The starting design is a 91-residue, three-helix minibinder against a YacC family pilotin-like protein from Enterobacterales. All outcomes here are predictions from modelled complexes, and neither structures nor binding have been measured.

Target: MKKFLQLMCLSTLLTWSASSLALTESEAEDMADLTAVFVFLKNDCGYQNLPNGQIRRALVFFAQQNQWDLSNYETYNMKALGEDSYRDLSGIAIPTAKKCKALARDSLSLLAYVK

Starting binder: MDEDEDSFLYFYFFSIRNFIRRILGTIRRYFGPPREYRRALRARRARSDGDDEEVREFRRAQLRARRLSSEWDDFFSDLRELFRLLRARRR

Predicted structure:
């Protein structure tokens, strides 16, 4: 009984340790993926009029809702990550119009929260 | 239609975390495999002499990404400061 509770506490501590780290590589890559989606929408899907300031606020809102800590943000080359994400998205063998429709449906609604 | 829209907005307000998870799920569906595989695939495509459509689109996307250099800088600059300002306003 107590050993089982100790094992559960150890699992909780491992979770806390992961959560207590500043921005993780996985979280930085998720942010880069989301940013690349907006860049793709603006430059490949005809949404060129999306305000960059609103997109930036949406990225920050997304980070806040996931409780990401941006304190070590500058340790990542976010520009390179974003460029890599954009190239990956562009290289998926699915018609661009289909990518645009699906990504716009879910991602553009995020902008409504930060007007 | 308006009643459905109002119910939809109310439902979204109560499930904001599920909404965020849905956006991540959509992005992951289109990015597909794990990031280590994506890195290996990018390296393979960069070395490839092939002319298949995936490699050609990857190279075209690289040119487009480079042309957007100032836009990437704009999106990623000052996120930490903006995060602090938005947190302060939510007192």
């Amino acid at each position: 009984m107590k050993k089982f509770l100790q094992l559960m506490c150890l699992s909780t501590l491992l979770t806390w340790s992961a959560s207590s780290l500043a921005l993780t590589e996985s979280e930085a890559e998720d942010m880069a993926d989301l940013t690349a989606v907006f860049v793709f929408l603006k430059n490949d899907c005809g949404y060129q009029n999306l305000p960059n300031g609103q997109i930036r606020r949406a990225l920050v809102f997304f980070a806040q809702q996931n409780q990401w800590d941006l304190s070590n943000y500058e340790t990542y080359n976010m520009k390179a990550l974003g460029e890599d994400s954009y190239r990956d998205l562009s290289g998926i063998a699915i018609p661009t119009a289909k990518k645009c429709k699906a990504l716009a449906r879910d991602s553009l609604s995020l902008l409504a929260y930060v007007k | 239609m308006d009643e459905d829209e109002d119910s939809f907005l109310y439902f979204y307000f109560f499930s904001i975390r599920n909404f965020i998870r849905r956006i991540l799920g959509t992005i992951r569906r289109y990015f597909g495999p794990p990031r280590e595989y994506r890195r290996a695939l990018r390296a393979r495509r960069a070395r490839s002499d092939g002319d298949d459509e995936e490699v050609r689109e990857f190279r075209r996307a690289q040119l487009r990404a480079r042309r957007l250099s100032s836009e990437w800088d704009d999106f990623f600059s000052d996120l930490r400061e903006l995060f602090r300002l938005l947190r302060a306003r939510r007192r």

The binder's helix 1 lays hydrophobic side chains against target residues including Phe62, Leu89 and Leu110. Helix 2 offers arginines to an acidic stretch, and helix 3 runs along the target from Ala93 past Thr35 to Val60. Each trial alters the incumbent, the best binder so far.

Q: Would ordering E54F/F76M give me a better binder?

A: No, a far worse one is predicted. In helix 3, Glu54 originally touches the target's Ala93, while Phe76 rests against its Thr35, Met78 and Lys79. Flexible methionine may replace that flat ring poorly, but the variant cannot be placed reliably, so the cause stays open.

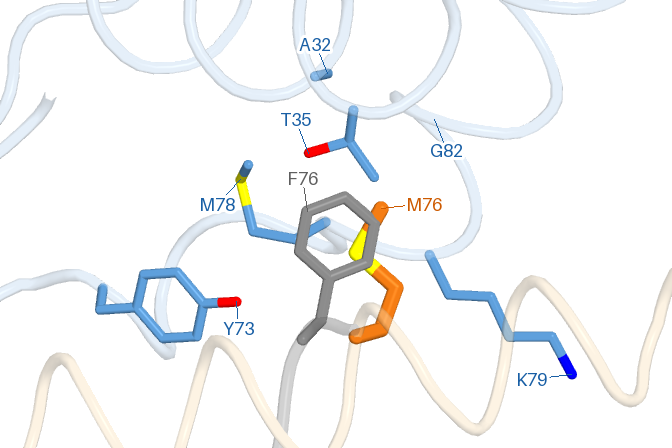
Binder substitution F76M near target Thr35, Met78 and Lys79, with the old side chain gray, the new one orange and target residues blue. Each close-up shows one of several predicted models, with close polar atoms joined by dashes; a bond that most other predictions lack is treated as absent in the text.

Q: Could T26Y/R90W cost the binder some of its grip?

A: No, the modelled grip stays about the same. In helix 1, Tyr26 still touches the target's Asp106 but lacks threonine's hydrogen bond. At the end of helix 3, Trp90 leans on the target's Gln64, which arginine only grazed. The effects may be small or may cancel; the incumbent stays.

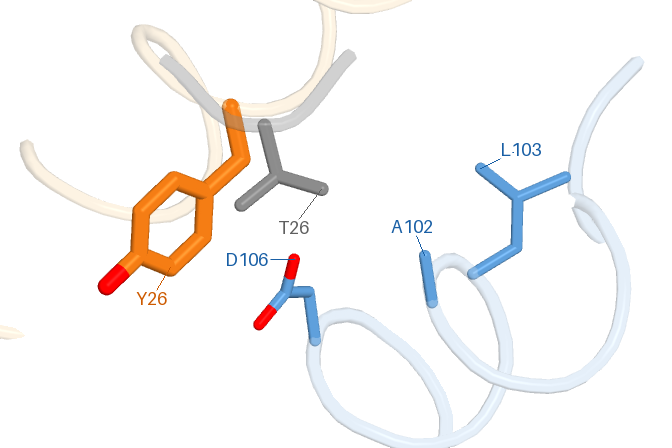
T26Y near target Ala102, Leu103 and Asp106.

Q: If the incumbent acquired A65S/F76L, which way would binding move?

A: Downward, the prediction says. Serine puts a hydroxyl where Ala65, in helix 3, meets the target's Glu83 and Tyr86, and leucine removes the ring at binder position 76. Either could disturb packing, but the modelled placement is too uncertain to tell.

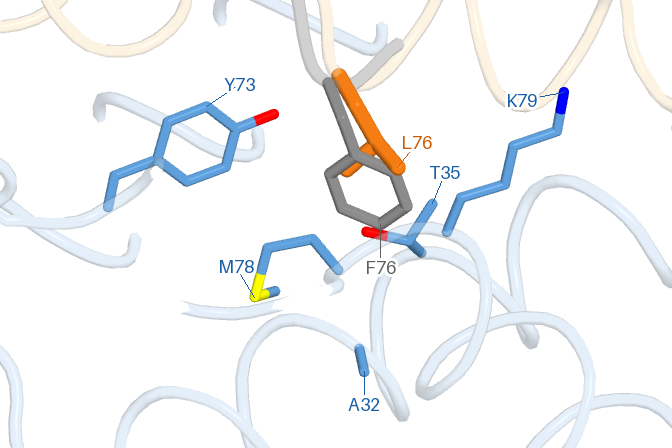
F76L near target Thr35, Met78 and Lys79.

Q: Does L24Q/Q62D leave affinity intact?

A: Predicted affinity actually increases, making this the incumbent. In helix 1, Gln24 keeps leucine's contact with the target's Phe62, leaves its Asp30 and hydrogen-bonds to its Asn66. In helix 3, Asp62 adds a salt bridge with the target's Arg87, which glutamine merely lay against. Both supply a suitable polar partner, and either could explain the gain.

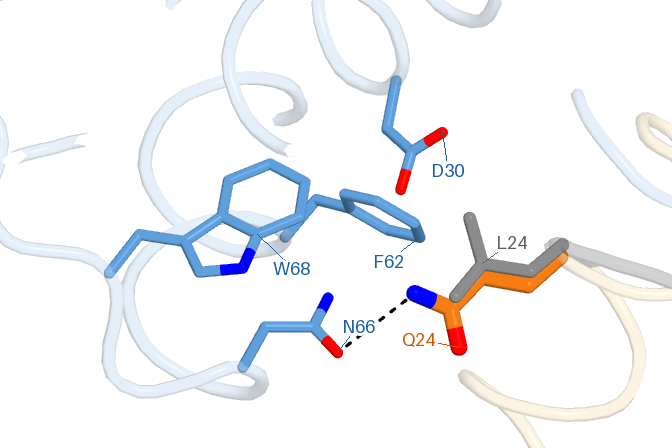
L24Q among target Asp30, Phe62 and Asn66.

Q: Should I prioritize F58V/R87K when choosing binders to make?

A: No, computed binding falls. In helix 3, Val58 loses phenylalanine's contact with the target's Arg87, and the binder's Asp62 stops packing there too. Binder position 87 only brushes the target's Gln64 as either arginine or lysine, so losing the ring seems the likelier cause.

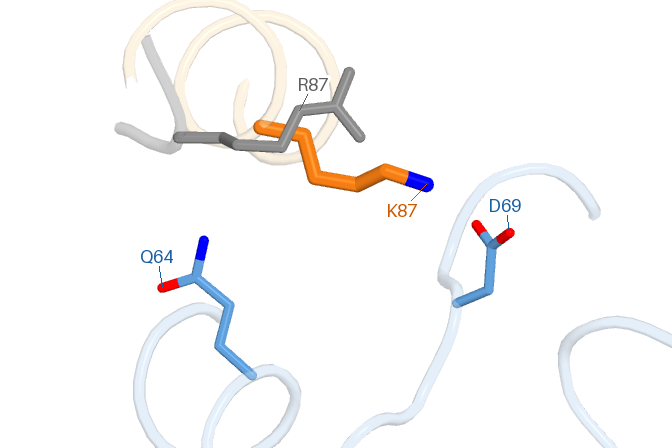
R87K near target Gln64 and Asp69.

Q: How does I20E/R35Q affect recognition of the target?

A: Recognition is predicted to suffer. In helix 1, Glu20 loses isoleucine's contact with the target's Gln65 and puts a charge against its nonpolar Phe62. In helix 2, Gln35 still touches the target's Glu29 but gives up arginine's salt bridges to that residue, Asp30 and Asp33. This trial cannot separate the possible costs.

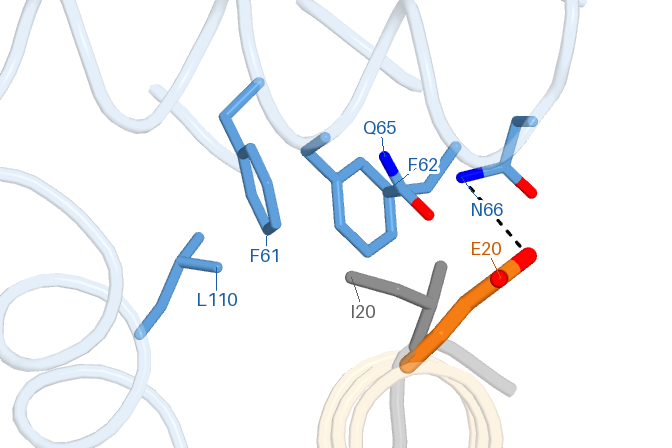
I20E near target Phe61, Phe62 and Gln65.

Q: Would ordering F31N/L82A get me a better binder?

A: No, a worse one is expected. Phe31, ending helix 1, nestles among the target's Asp33, Ser85, Asp88 and Leu89; asparagine touches its Ile92 instead. In helix 3, Leu82 covers the target's Arg56, Arg57 and Val60, whereas alanine scarcely reaches Val60. Both probably leave less nonpolar surface buried.

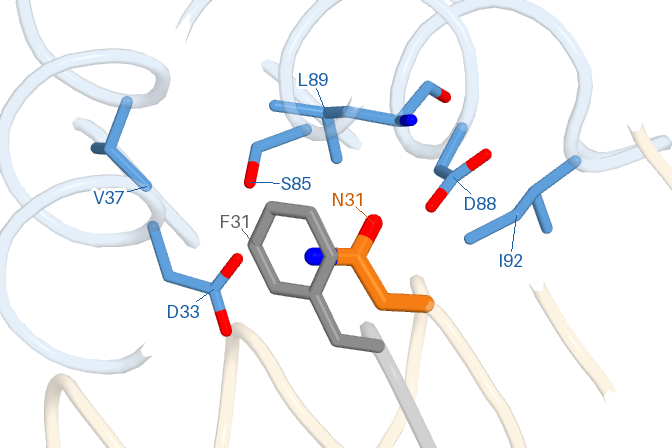
F31N near target Asp33, Ser85, Leu89 and Ile92.

Q: Could R35Q/W72F/D78Q loosen the grip?

A: No, the modelled grip tightens, and all three enter the incumbent. In helix 3, Phe72 keeps tryptophan's seat among the target's Thr35, Ala36, Val39, Gly82, Glu83 and Tyr86, losing only Lys79, so a smaller ring appears sufficient. Gln78 lies against the target's Arg56, which aspartate hardly reached. Gln35 again forfeits its salt bridges, so they look dispensable here, casting suspicion on I20E in the earlier pair.

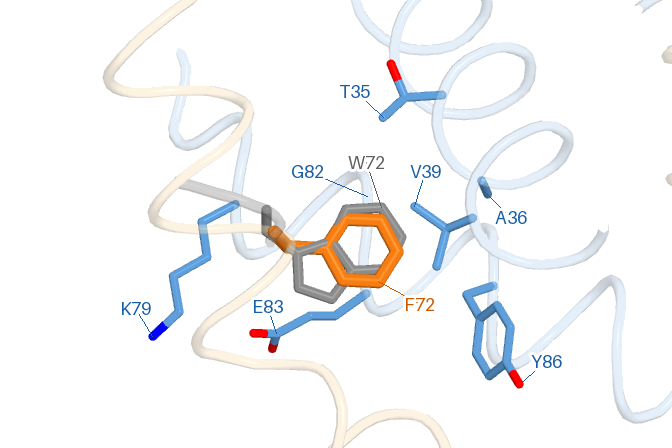
W72F among target Thr35, Val39, Gly82 and Tyr86.

Q: Suppose the incumbent acquired R38H/L86M: where would binding go?

A: Sharply downward, by prediction. Arg38, in helix 2, forms salt bridges with the target's Asp33 and Asp88; histidine, shorter and mostly neutral, only skims Asp88. In helix 3, Met86 keeps leucine's contact with the target's Val60, so the lost charge pairing is the stronger suspect.

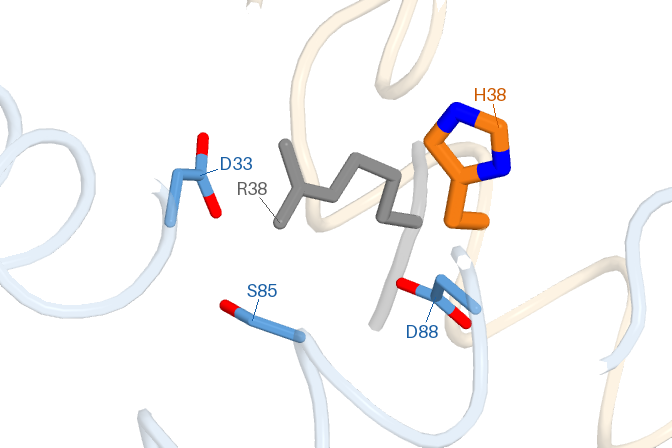
R38H near target Asp33, Ser85 and Asp88.

Q: Does affinity survive R38P/R80Y intact?

A: No, predicted affinity drops steeply. Pro38 makes no lasting contact and may distort helix 2, where Arg42 also loses the target's Asp84. In helix 3, Tyr80 touches the target's Tyr73 and Glu74 as arginine did. The binder's Arg38 again looks important.

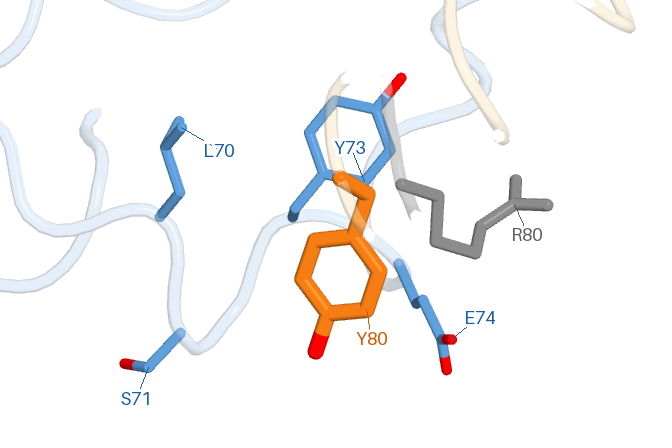
R80Y beside target Tyr73 and Glu74.

Q: Is F11D/E57L worth prioritizing?

A: Yes, computed binding rises, and the pair joins the incumbent. In helix 3, Glu57 barely reached the target's Ser90, while leucine makes a nonpolar contact with Ala93 in a target loop, which may help. Position 11 in helix 1 has no lasting contact in either form, so contacts cannot explain any part it plays.

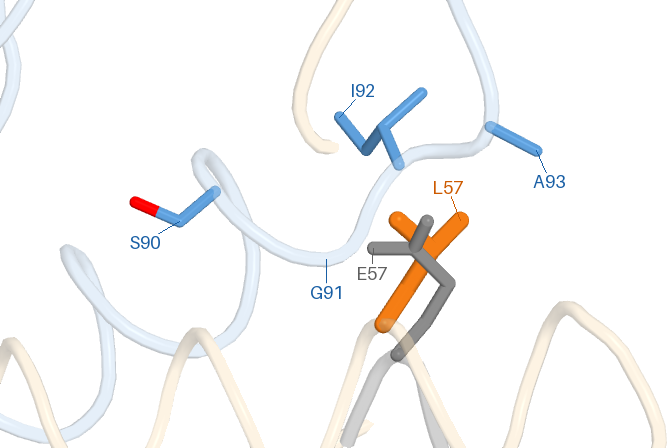
E57L near target Ser90, Ile92 and Ala93.

Q: Can you help me understand what R39P/F76L does to recognition?

A: It suffers badly in the model. Binder position 39 has no stable contact before or after, but proline could disrupt helix 2, and neighbouring Arg38 stops packing against the target's Asp88. Leu76 retains the target's Thr35 and Met78 and gains a backbone hydrogen bond to Tyr73, but loses Lys79. Both changes are plausible causes.

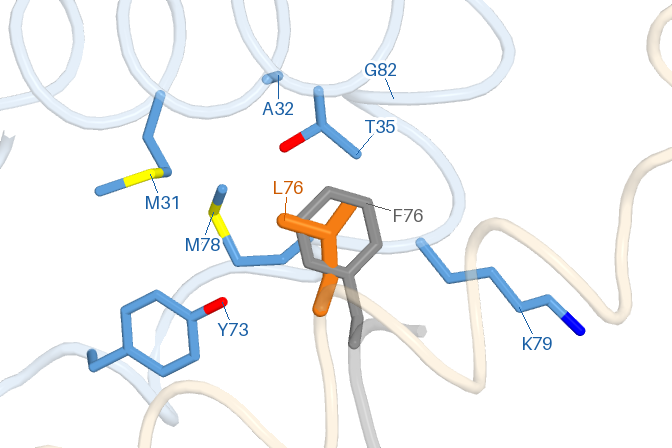
F76L near target Thr35, Tyr73, Met78 and Lys79.

Q: Would I get a better binder by ordering R29N/F31L?

A: No, a much worse one is predicted. In helix 1, Asn29 loses only arginine's glancing contact with the target's Asp106. Leu31, however, keeps none of the ring's contacts with the target's Asp33, Val37, Ser85, Asp88 and Leu89. Together with the asparagine variant, this suggests the site needs phenylalanine's size and shape as well as hydrophobicity.

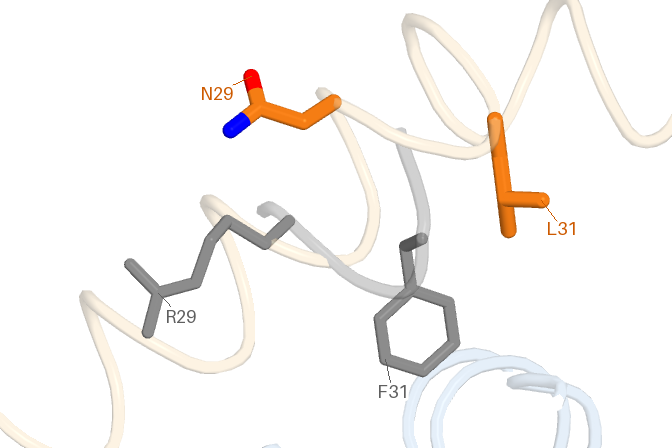
F31L and R29N, with the old binder overlaid on the new pose and no target residue close enough to draw.

Q: Might I16A/R87I cost the binder some grip?

A: No, the predicted grip tightens, and this becomes the incumbent. In helix 1, Ala16 only grazes the target's Phe61, Gln65 and Tyr113, which isoleucine pressed against, but the binder's Ile20 now reaches Phe61. In helix 3, Ile87 trades arginine's salt bridge with the target's Glu74 for contact with its Leu70. That hydrophobic pairing may help, though neither substitution is tested alone.

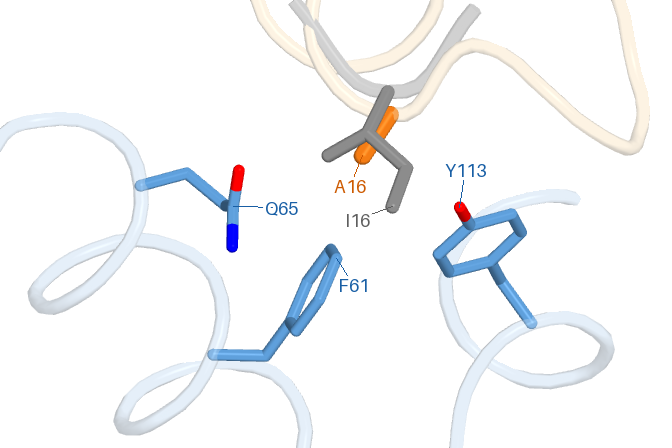
I16A near target Phe61, Gln65 and Tyr113.

Q: If Y12L/L68F were added to the incumbent, which way would binding move?

A: Downward, according to the model. In helix 1, Leu12 brushes the target's Tyr113, where tyrosine had no lasting contact. In helix 3, Phe68 keeps leucine's contacts with the target's Asn43 and Tyr86 and adds Val39. The contacts do not explain the decline.

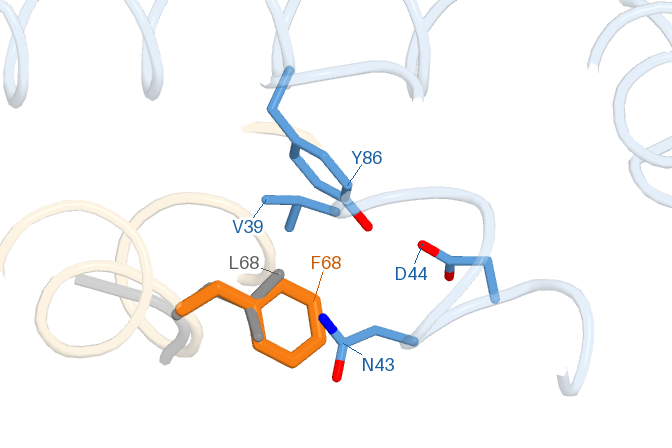
L68F near target Val39, Asn43 and Tyr86.

Q: Does Y12L/R22L/L68F leave affinity intact?

A: No, predicted affinity drops. In helix 1, Leu22 loses arginine's faint contact with the target's Asp106, and Leu12 makes no stable contact. Phe68 again adds the target's Val39. The shared pair is the likely problem, perhaps because the ring crowds its site, but its members remain unseparated.

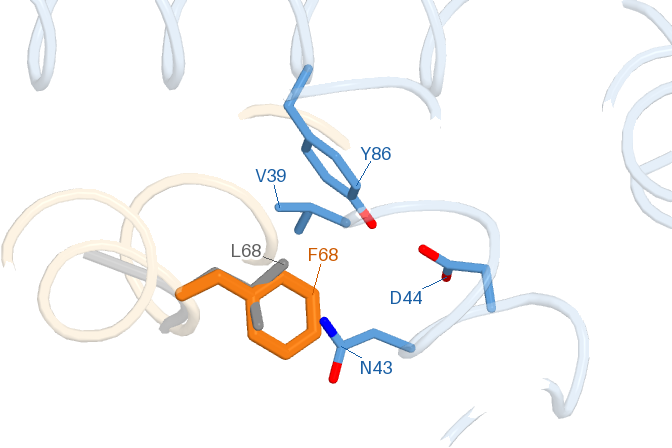
L68F, in the triple variant, near target Val39, Asn43 and Tyr86.

Q: Should T26R/Y30V take priority?

A: Yes, computed binding rises, and both helix 1 substitutions are kept. Arg26 replaces threonine's hydrogen bond to the target's Asp106 with a salt bridge, despite lying near its like-charged Arg105. Val30 keeps only the target's Leu103 from tyrosine's broad patch, which included Leu89, Ile92 and Ile94. Meanwhile the binder's Tyr12 engages the target's Tyr113, and its Arg39 pairs with the target's Glu29. The new polar contacts may outweigh the lost packing.

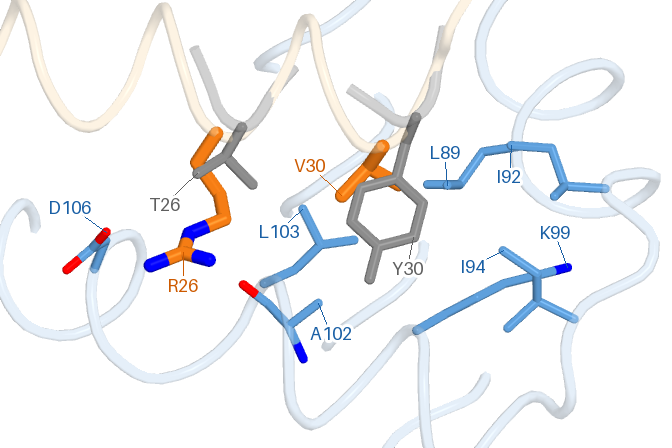
T26R and Y30V near target Leu89, Ile92, Leu103 and Asp106.

This incumbent is the best design overall, with a confidently modelled interface and far better predicted binding than the start.

Final binder: MDEDEDSFLYDYFFSARNFIRRIQGRIRRVFGPPQEYRRALRARRARSDGDDEEVRLFRRADLRARRLSSEFDDFFSQLRELFRLLIARRR

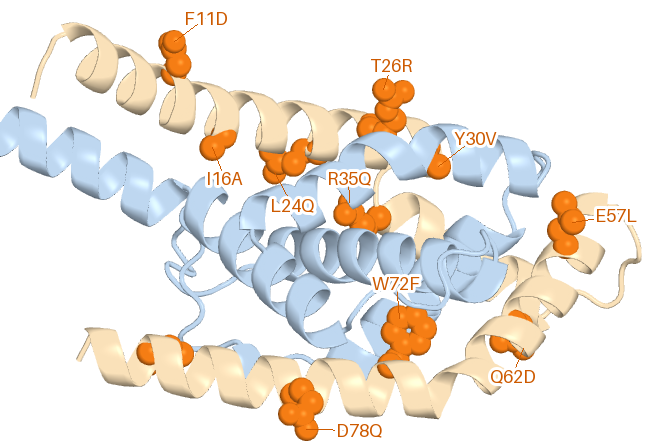
The final complex, with the target pale blue, the binder pale orange and side chains that differ from the start as orange spheres.

The predictions favor a binder that combines fitted hydrophobic side chains with matched charges, though every trial changes several residues, so individual roles are inferred. The best-supported anchors are binder Phe31, by the target's Leu89, and binder Arg38, between the target's Asp33 and Asp88. Phenylalanine at binder positions 58, 72 and 76 also suits the target surfaces around Arg87, Val39 and Met78 respectively, with aliphatic Ile20 and Leu82 covering the target's Phe62 and Val60.

Around that core, the favored designs offer Gln24 to the target's Asn66, Arg26 to its Asp106, Asp62 to its Arg87, Leu57 to its Ala93 and Ile87 to its Leu70. They tolerate smaller side chains at binder positions 16 and 30 and a neutral one at 35. The predictions argue against proline in helix 2, a charge at binder position 20, replacing Phe31, Arg38, Phe58 or Phe76, and combining Y12L with L68F.